Nanobody edits against a UspA domain-containing protein

The target was a UspA domain-containing protein from Archaea.

Target sequence: MQTFVLATNSETVSQTLCSYLEGVLDPEDSVYAVNSQPGGDRTPPDAVADGKAALEVVSDRLGDQVSVETYQIIRGNSPAEDIFDIAEEVDADELVIGVRKRSQTDRLIFGSVAQDIMRQSDYPMRVVPRD

Starting nanobody, numbered sequentially along the chain: QVQLVESGGGLVQAGGSLRLSCAASRRIFENYAMAWFRQAPGKEREFVAKIGKIVGTTTYGDSVKGRFTISRDNAEYLVYLQMDSLKPEDTAVYYCAAVKSARGGYRPEEYDYWGQGTQVTVSS

Computed backbone of the complex, before any changes:
Amino acid sequence: MQTFVLATNSETVSQTLCSYLEGVLDPEDSVYAVNSQPGGDRTPPDAVADGKAALEVVSDRLGDQVSVETYQIIRGNSPAEDIFDIAEEVDADELVIGVRKRSQTDRLIFGSVAQDIMRQSDYPMRVVPRD
Amino acid sequence: QVQLVESGGGLVQAGGSLRLSCAASRRIFENYAMAWFRQAPGKEREFVAKIGKIVGTTTYGDSVKGRFTISRDNAEYLVYLQMDSLKPEDTAVYYCAAVKSARGGYRPEEYDYWGQGTQVTVSS
């Protein structure tokens, strides 16, 4: 039994992560999907709705296969802090994040959130590239 | 000014029930795991229960497991301790406490914030 914490902020990222995870999850595994927003004036107008839609993709795609819980967190903390807080609380085995792949050079493109998570993580991570 | 405030203590007969409440500031409630400890006269503070800050994962001391339930009300920034099947040995001052880390938390010295306590007395 493995516990995974997924970070997502868009339906596209969620679809990519779910396509990968469908092939590797066992029925006894658990998935916690997390969308972190800064809160207050710093939150873009559509970010809350986009984040909720991203989380719904995860429950829709994986919820019949494994236990899925979703959390949209708006506390004023960084996304890395929110992800690590959940991972600690649920005793996560691995984190799962998505990164873009630049099609012309095959270089991975790490956003600031992905960089923060990778730099600070004490957890094994699955980094899932997408086009 | 106000950190953690317990209420709901009192006198109850053995076998009875009581619910304690702990009010916390929004900052503490959102960023800290919350716990209950108790201290009987002449004894050290004993861990009773802890609840996580996001998922709400619960942990119980062995002496209360199955009889006590910790819960949280995120809208009101309250933590509850529902105490059922009370015994005279449950008589103690009950303290609300807050700790940053979700791991461990069984020892009083790990906790950052404490309430002043509320007395629970269980008569035989």

All structures and outcomes here were computed, so each verdict reflects a prediction rather than an experiment.

Mutant 1, p.Gly56Asp in CDR2, was expected to reduce affinity relative to the starting design, which remained the current lead. The glycine backbone had hydrogen-bonded to Glu89 on a target helix, whereas aspartate hardly reached it. Placing one carboxylate near another probably outweighed gains elsewhere, including a salt bridge from binder Arg103 to target Asp91.

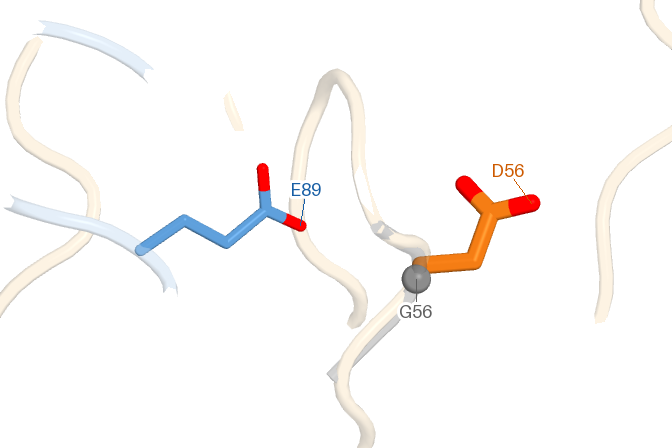
The p.Gly56Asp edit beside target Glu89, with the old residue gray, the new one orange and the target blue. In every panel, a dashed line is a polar contact in that particular model; the description keeps to bonds found in a majority of the models.

Mutant 2, p.Lys53Arg/p.Ile54His in CDR2, was predicted to be severely damaging. Lys53 had formed a salt bridge with target Asp85, while Ile54 had lain against target Tyr71, Ile73, Asp85 and Ile86. The mutant could not be placed reliably on the target. Polar histidine may have suited that largely hydrophobic patch poorly, but the edits were not separated here.

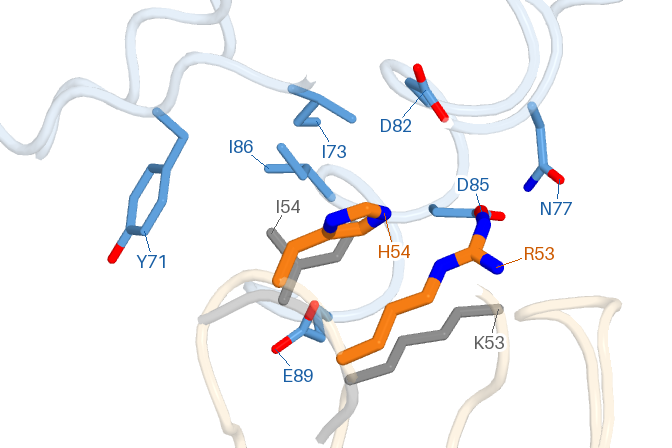
The p.Lys53Arg/p.Ile54His edits with target Tyr71, Ile73, Asp85, Ile86 and Glu89.

For mutant 3, p.Thr57Lys/p.Ala102Arg, affinity was expected to fall. In CDR2, Lys57 kept the backbone hydrogen bond to target Glu89 and added packing there. In CDR3, Arg102 gave up alanine's contact with Glu89 but reached target Phe84 and formed a salt bridge with Asp122. Hydrogen bonds from binder Asn31 to target Asn77 and binder Ser101 to target Glu88 disappeared, possibly offsetting these gains.

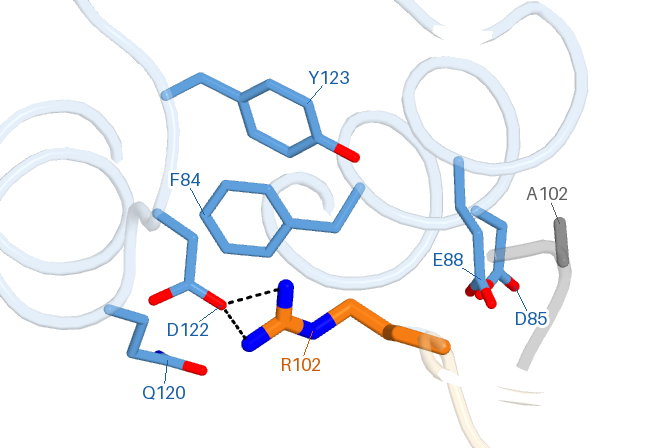
The p.Ala102Arg edit near target Phe84, Glu88 and Asp122, with the old binder laid onto the new pose.

Mutant 4, p.Gly52Phe/p.Arg103His, was predicted to be damaging. Phe52 in CDR2 rested on target Glu89, which glycine had only grazed, but binder Thr57 lost its bond to that glutamate. His103 in CDR3 stayed against target Glu88 and gained a backbone hydrogen bond there, while losing arginine's bond to Tyr123. Either edit could have been responsible.

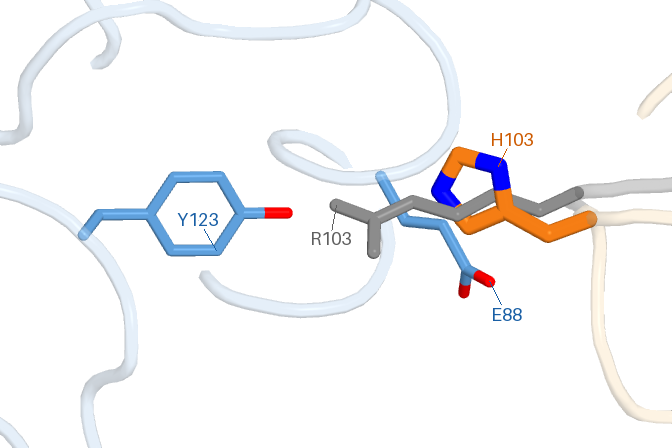
The p.Arg103His edit with target Glu88 and Tyr123.

Mutant 5, p.Thr57Ile, was expected to enhance affinity and became the current lead. Isoleucine retained the backbone hydrogen bond to target Glu89 and added packing against Glu89 and Val90. Like threonine it is β-branched, but it is larger and nonpolar, which probably let it cover more of this helix surface.

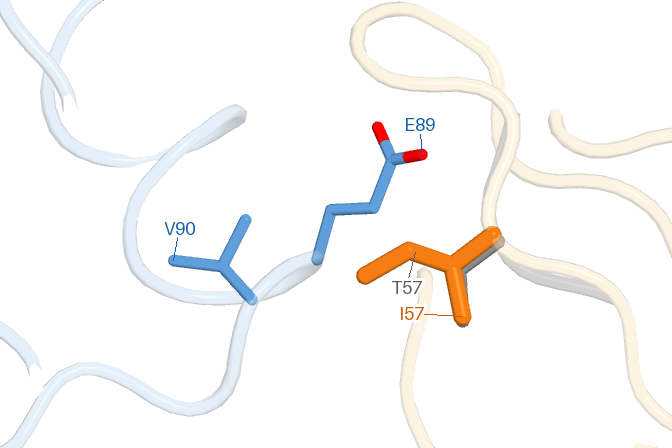
The p.Thr57Ile edit with target Glu89 and Val90.

In mutant 6, p.Ala102Asn was predicted to be tolerated, with no clear advantage, and was not kept. Asparagine preserved alanine's packing on target Glu88 and Glu89 and added hydrogen bonds involving Asp85 and Glu88. Binder Lys53, however, lost a backbone bond to Glu89, so the changes may have cancelled.

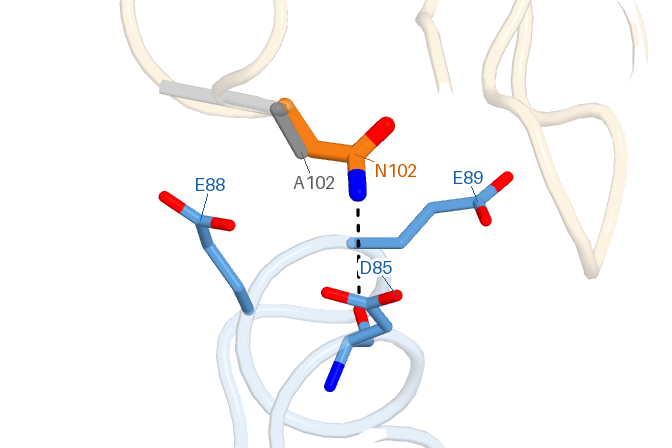
The p.Ala102Asn edit with target Asp85, Glu88 and Glu89.

Mutant 7, p.Val55Glu in CDR2, was expected to reduce affinity sharply. Valine had nestled among target Tyr32, Tyr71, Ile86, Glu89 and Val90, with its backbone bonded to Glu89. No trustworthy binding mode emerged with glutamate, whose charge was presumably unwelcome among hydrophobic side chains and next to another acid.

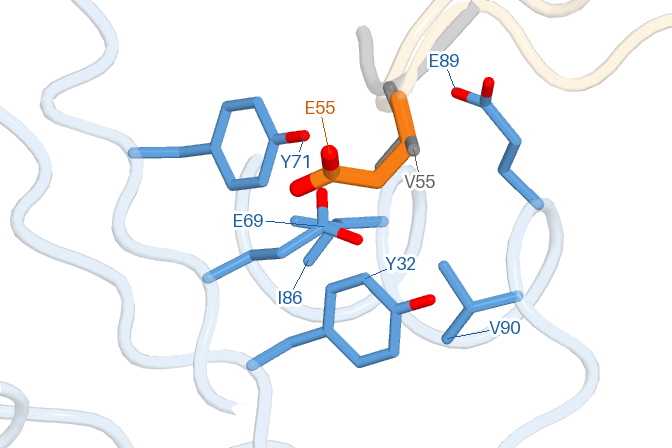
The p.Val55Glu edit, laid onto the earlier pose, among target Tyr32, Tyr71, Ile86, Glu89 and Val90.

The edit in mutant 8, p.Ile57Phe, was predicted to be damaging. Phenylalanine kept the backbone bond to target Glu89 and the contact with Val90, but no longer packed against Glu89. Hydrophobicity alone seemed insufficient, and the flat ring may have fitted less well than a branched chain.

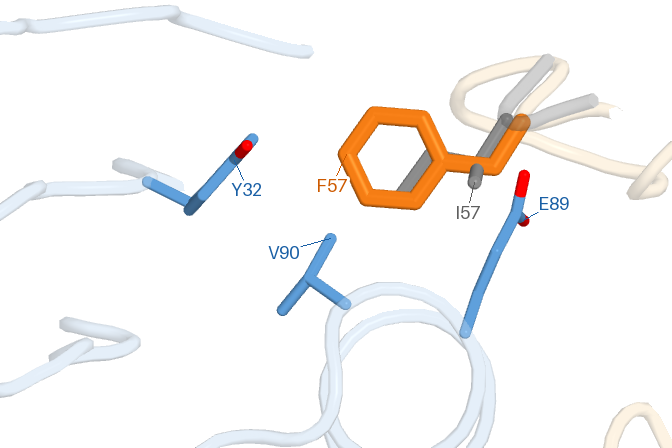
The p.Ile57Phe edit with target Tyr32, Glu89 and Val90.

For mutant 9, p.Lys53Asn/p.Ile54Val, a large reduction in affinity was expected. Asn53 lost the salt bridge to target Asp85 and the backbone bond to Glu89. Val54 still touched target Tyr71, Ile73 and Ile86 but fell short of Asp85, and binder Ser101 lost its bond to target Glu88. Both edits thus gave up Asp85, which may have mattered more than removing the positive charge near target Arg75.

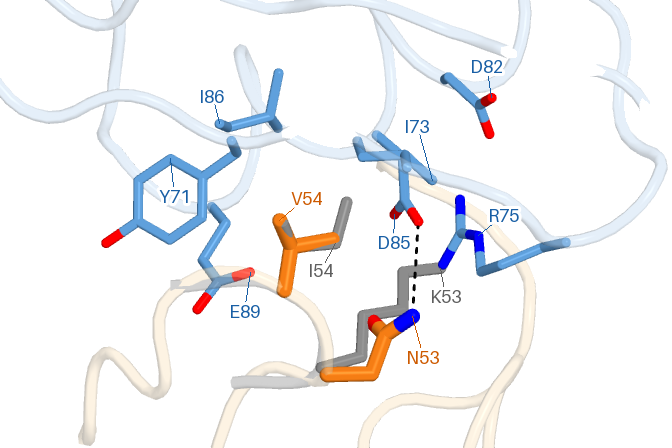
The p.Lys53Asn/p.Ile54Val edits with target Tyr71, Ile73, Arg75, Asp85, Ile86 and Glu89.

Mutant 10, p.Arg103Ile, was predicted to be neutral and did not replace the current lead. Both side chains lay against target Glu88, suggesting that hydrocarbon contact sufficed here without a positive charge.

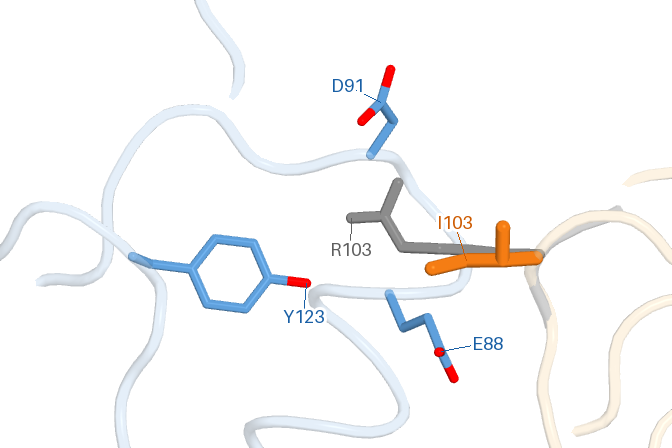
The p.Arg103Ile edit with target Glu88, Asp91 and Tyr123.

Mutant 11, p.Ile54Tyr, was predicted to be highly damaging. Tyrosine kept contact with target Ile73, Asp85 and Ile86 and gained a hydrogen bond to Asp82, but left Tyr71. Binder Asn31 also lost target Asn77, and binder Val55 lost target Ile86. Accommodating the hydroxyl-bearing ring may have disturbed these neighbors.

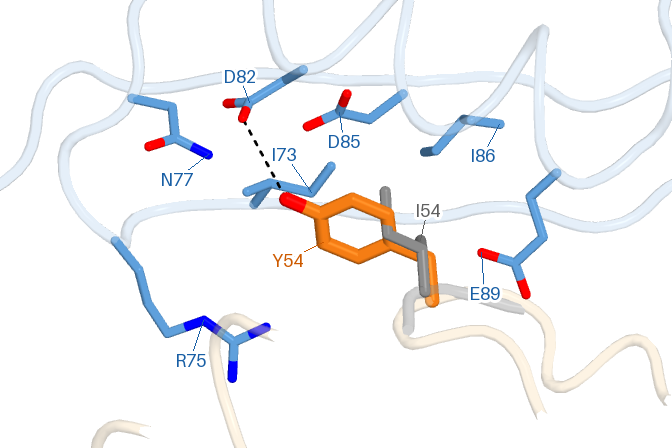
The p.Ile54Tyr edit with target Ile73, Asn77, Asp82, Asp85 and Ile86.

In mutant 12, p.Ile54His alone was expected to reduce affinity greatly. Histidine made backbone bonds to target Arg75 and Glu89 but abandoned Tyr71, Ile73 and Ile86. The nanobody shifted, bringing Val55 and Ile57 onto that patch and breaking the CDR1 bonds from Glu30 and Asn31 to target Arg75 and Asn77. A polar ring apparently could not replace isoleucine, which might also account for mutant 2.

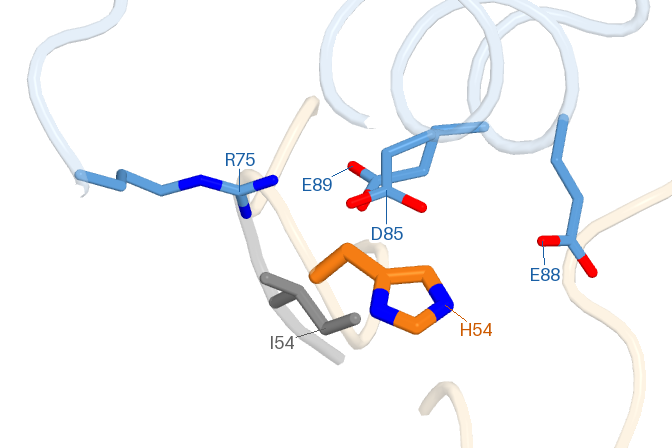
The p.Ile54His edit near target Arg75, Asp85 and Glu89, with the old binder laid onto the new pose.

Mutant 13, p.Ala33Asn/p.Gly52Thr, was predicted to be advantageous and became the current lead, retaining Ile57. Asn33 in CDR1 only brushed target Glu89, where alanine had made no stable contact. Thr52, unlike glycine, both hydrogen-bonded to Glu89 and packed against it. Binder Ile54 also gained packing there, although Lys53 and Gly56 lost their backbone bonds to it and Val55 left target Tyr32. A small hydroxyl side chain plausibly suited the glutamate, but neither edit was tested alone.

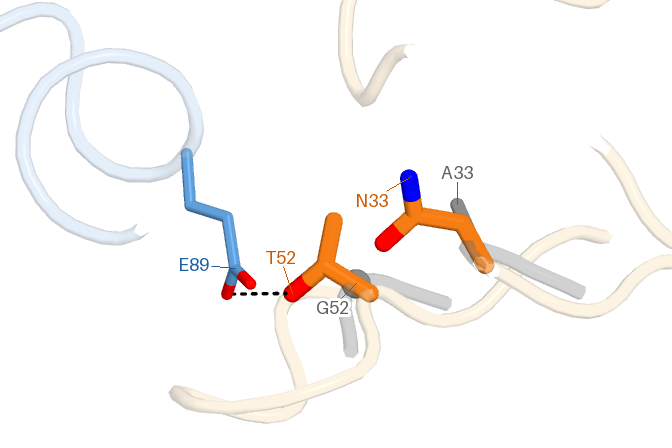
The p.Ala33Asn/p.Gly52Thr edits with target Glu89.

Affinity was expected to drop in mutant 14, p.Asn31Thr. Asparagine had hydrogen-bonded to Asn77 in a target loop, whereas threonine made no lasting contact, perhaps for lack of reach. Binder Ile54 also lost target Tyr71, and binder Arg103 its bond to target Tyr123.

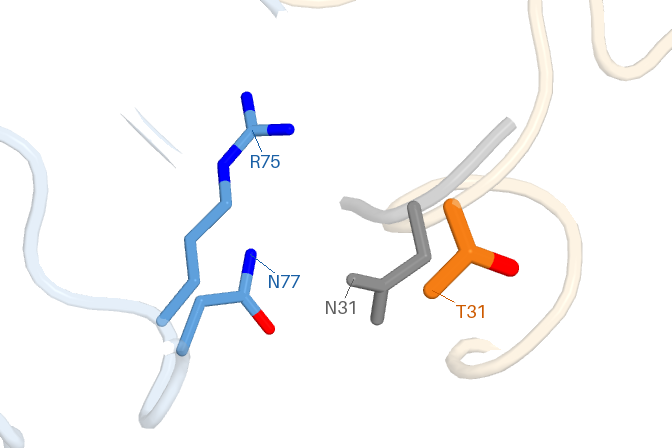
The p.Asn31Thr edit with target Arg75 and Asn77.

Mutant 15, p.Asn31Leu/p.Ser101Gly, was predicted to be damaging. Leucine resembles asparagine in size but lacks its amide, and the bond to target Asn77 vanished. Gly101 in CDR3 lost serine's bond to target Glu88, and binder Arg103 again lost target Tyr123. The result was consistent with a need for the amide at position 31, though the glycine may have contributed.

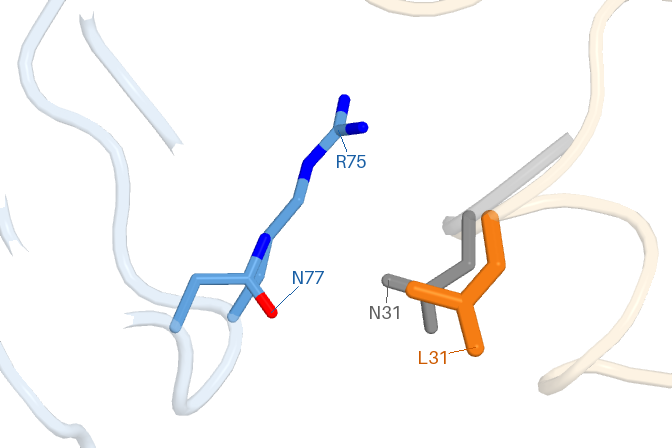
The p.Asn31Leu edit with target Arg75 and Asn77.

Mutant 16, p.Ile54Phe/p.Ser101Arg, was predicted to be tolerated without clear gain and was not adopted. Phe54 exchanged target Tyr71 for Arg75 while keeping Ile73, Asp85, Ile86 and Glu89. Arg101 replaced serine's hydrogen bond to target Glu88 with a salt bridge, and binder Arg103 lost its bond to target Tyr123. A nonpolar ring may have suited position 54 better than tyrosine or histidine, although Arg101 could have masked a cost.

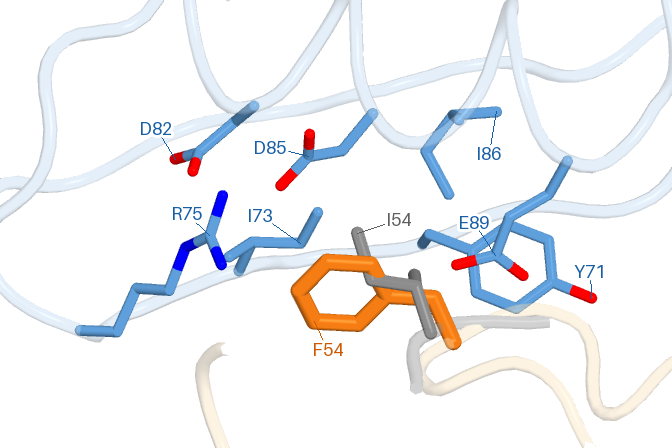
The p.Ile54Phe edit with target Tyr71, Ile73, Arg75, Asp85, Ile86 and Glu89.

The best design overall was mutant 13, carrying p.Ala33Asn/p.Gly52Thr/p.Thr57Ile. Its interface was modelled with confidence, and its expected affinity was far above that of the starting nanobody.

Final nanobody: QVQLVESGGGLVQAGGSLRLSCAASRRIFENYNMAWFRQAPGKEREFVAKITKIVGITTYGDSVKGRFTISRDNAEYLVYLQMDSLKPEDTAVYYCAAVKSARGGYRPEEYDYWGQGTQVTVSS

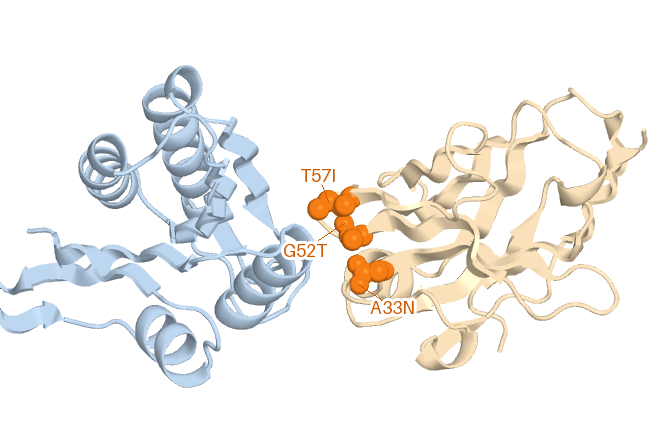
The final complex, with the target pale blue, the binder pale orange and side chains differing from the start shown as orange spheres.

The predictions favored a nonpolar CDR2 core, with Ile54 and Val55 covering target Tyr71, Ile73, Ile86 and Val90, and the branched Ile57 also against Val90. Around it they favored polar partners: Lys53 for target Asp85, Asn31 for target Asn77, and Thr52, introduced together with Asn33, for target Glu89. In CDR3, binder positions 101 to 103 engaged target Glu88, and the latter two accepted some substitutions without benefit. The predictions argued against acidic side chains at binder positions 55 and 56, histidine or tyrosine at 54, phenylalanine at 57, and loss of the amide at 31.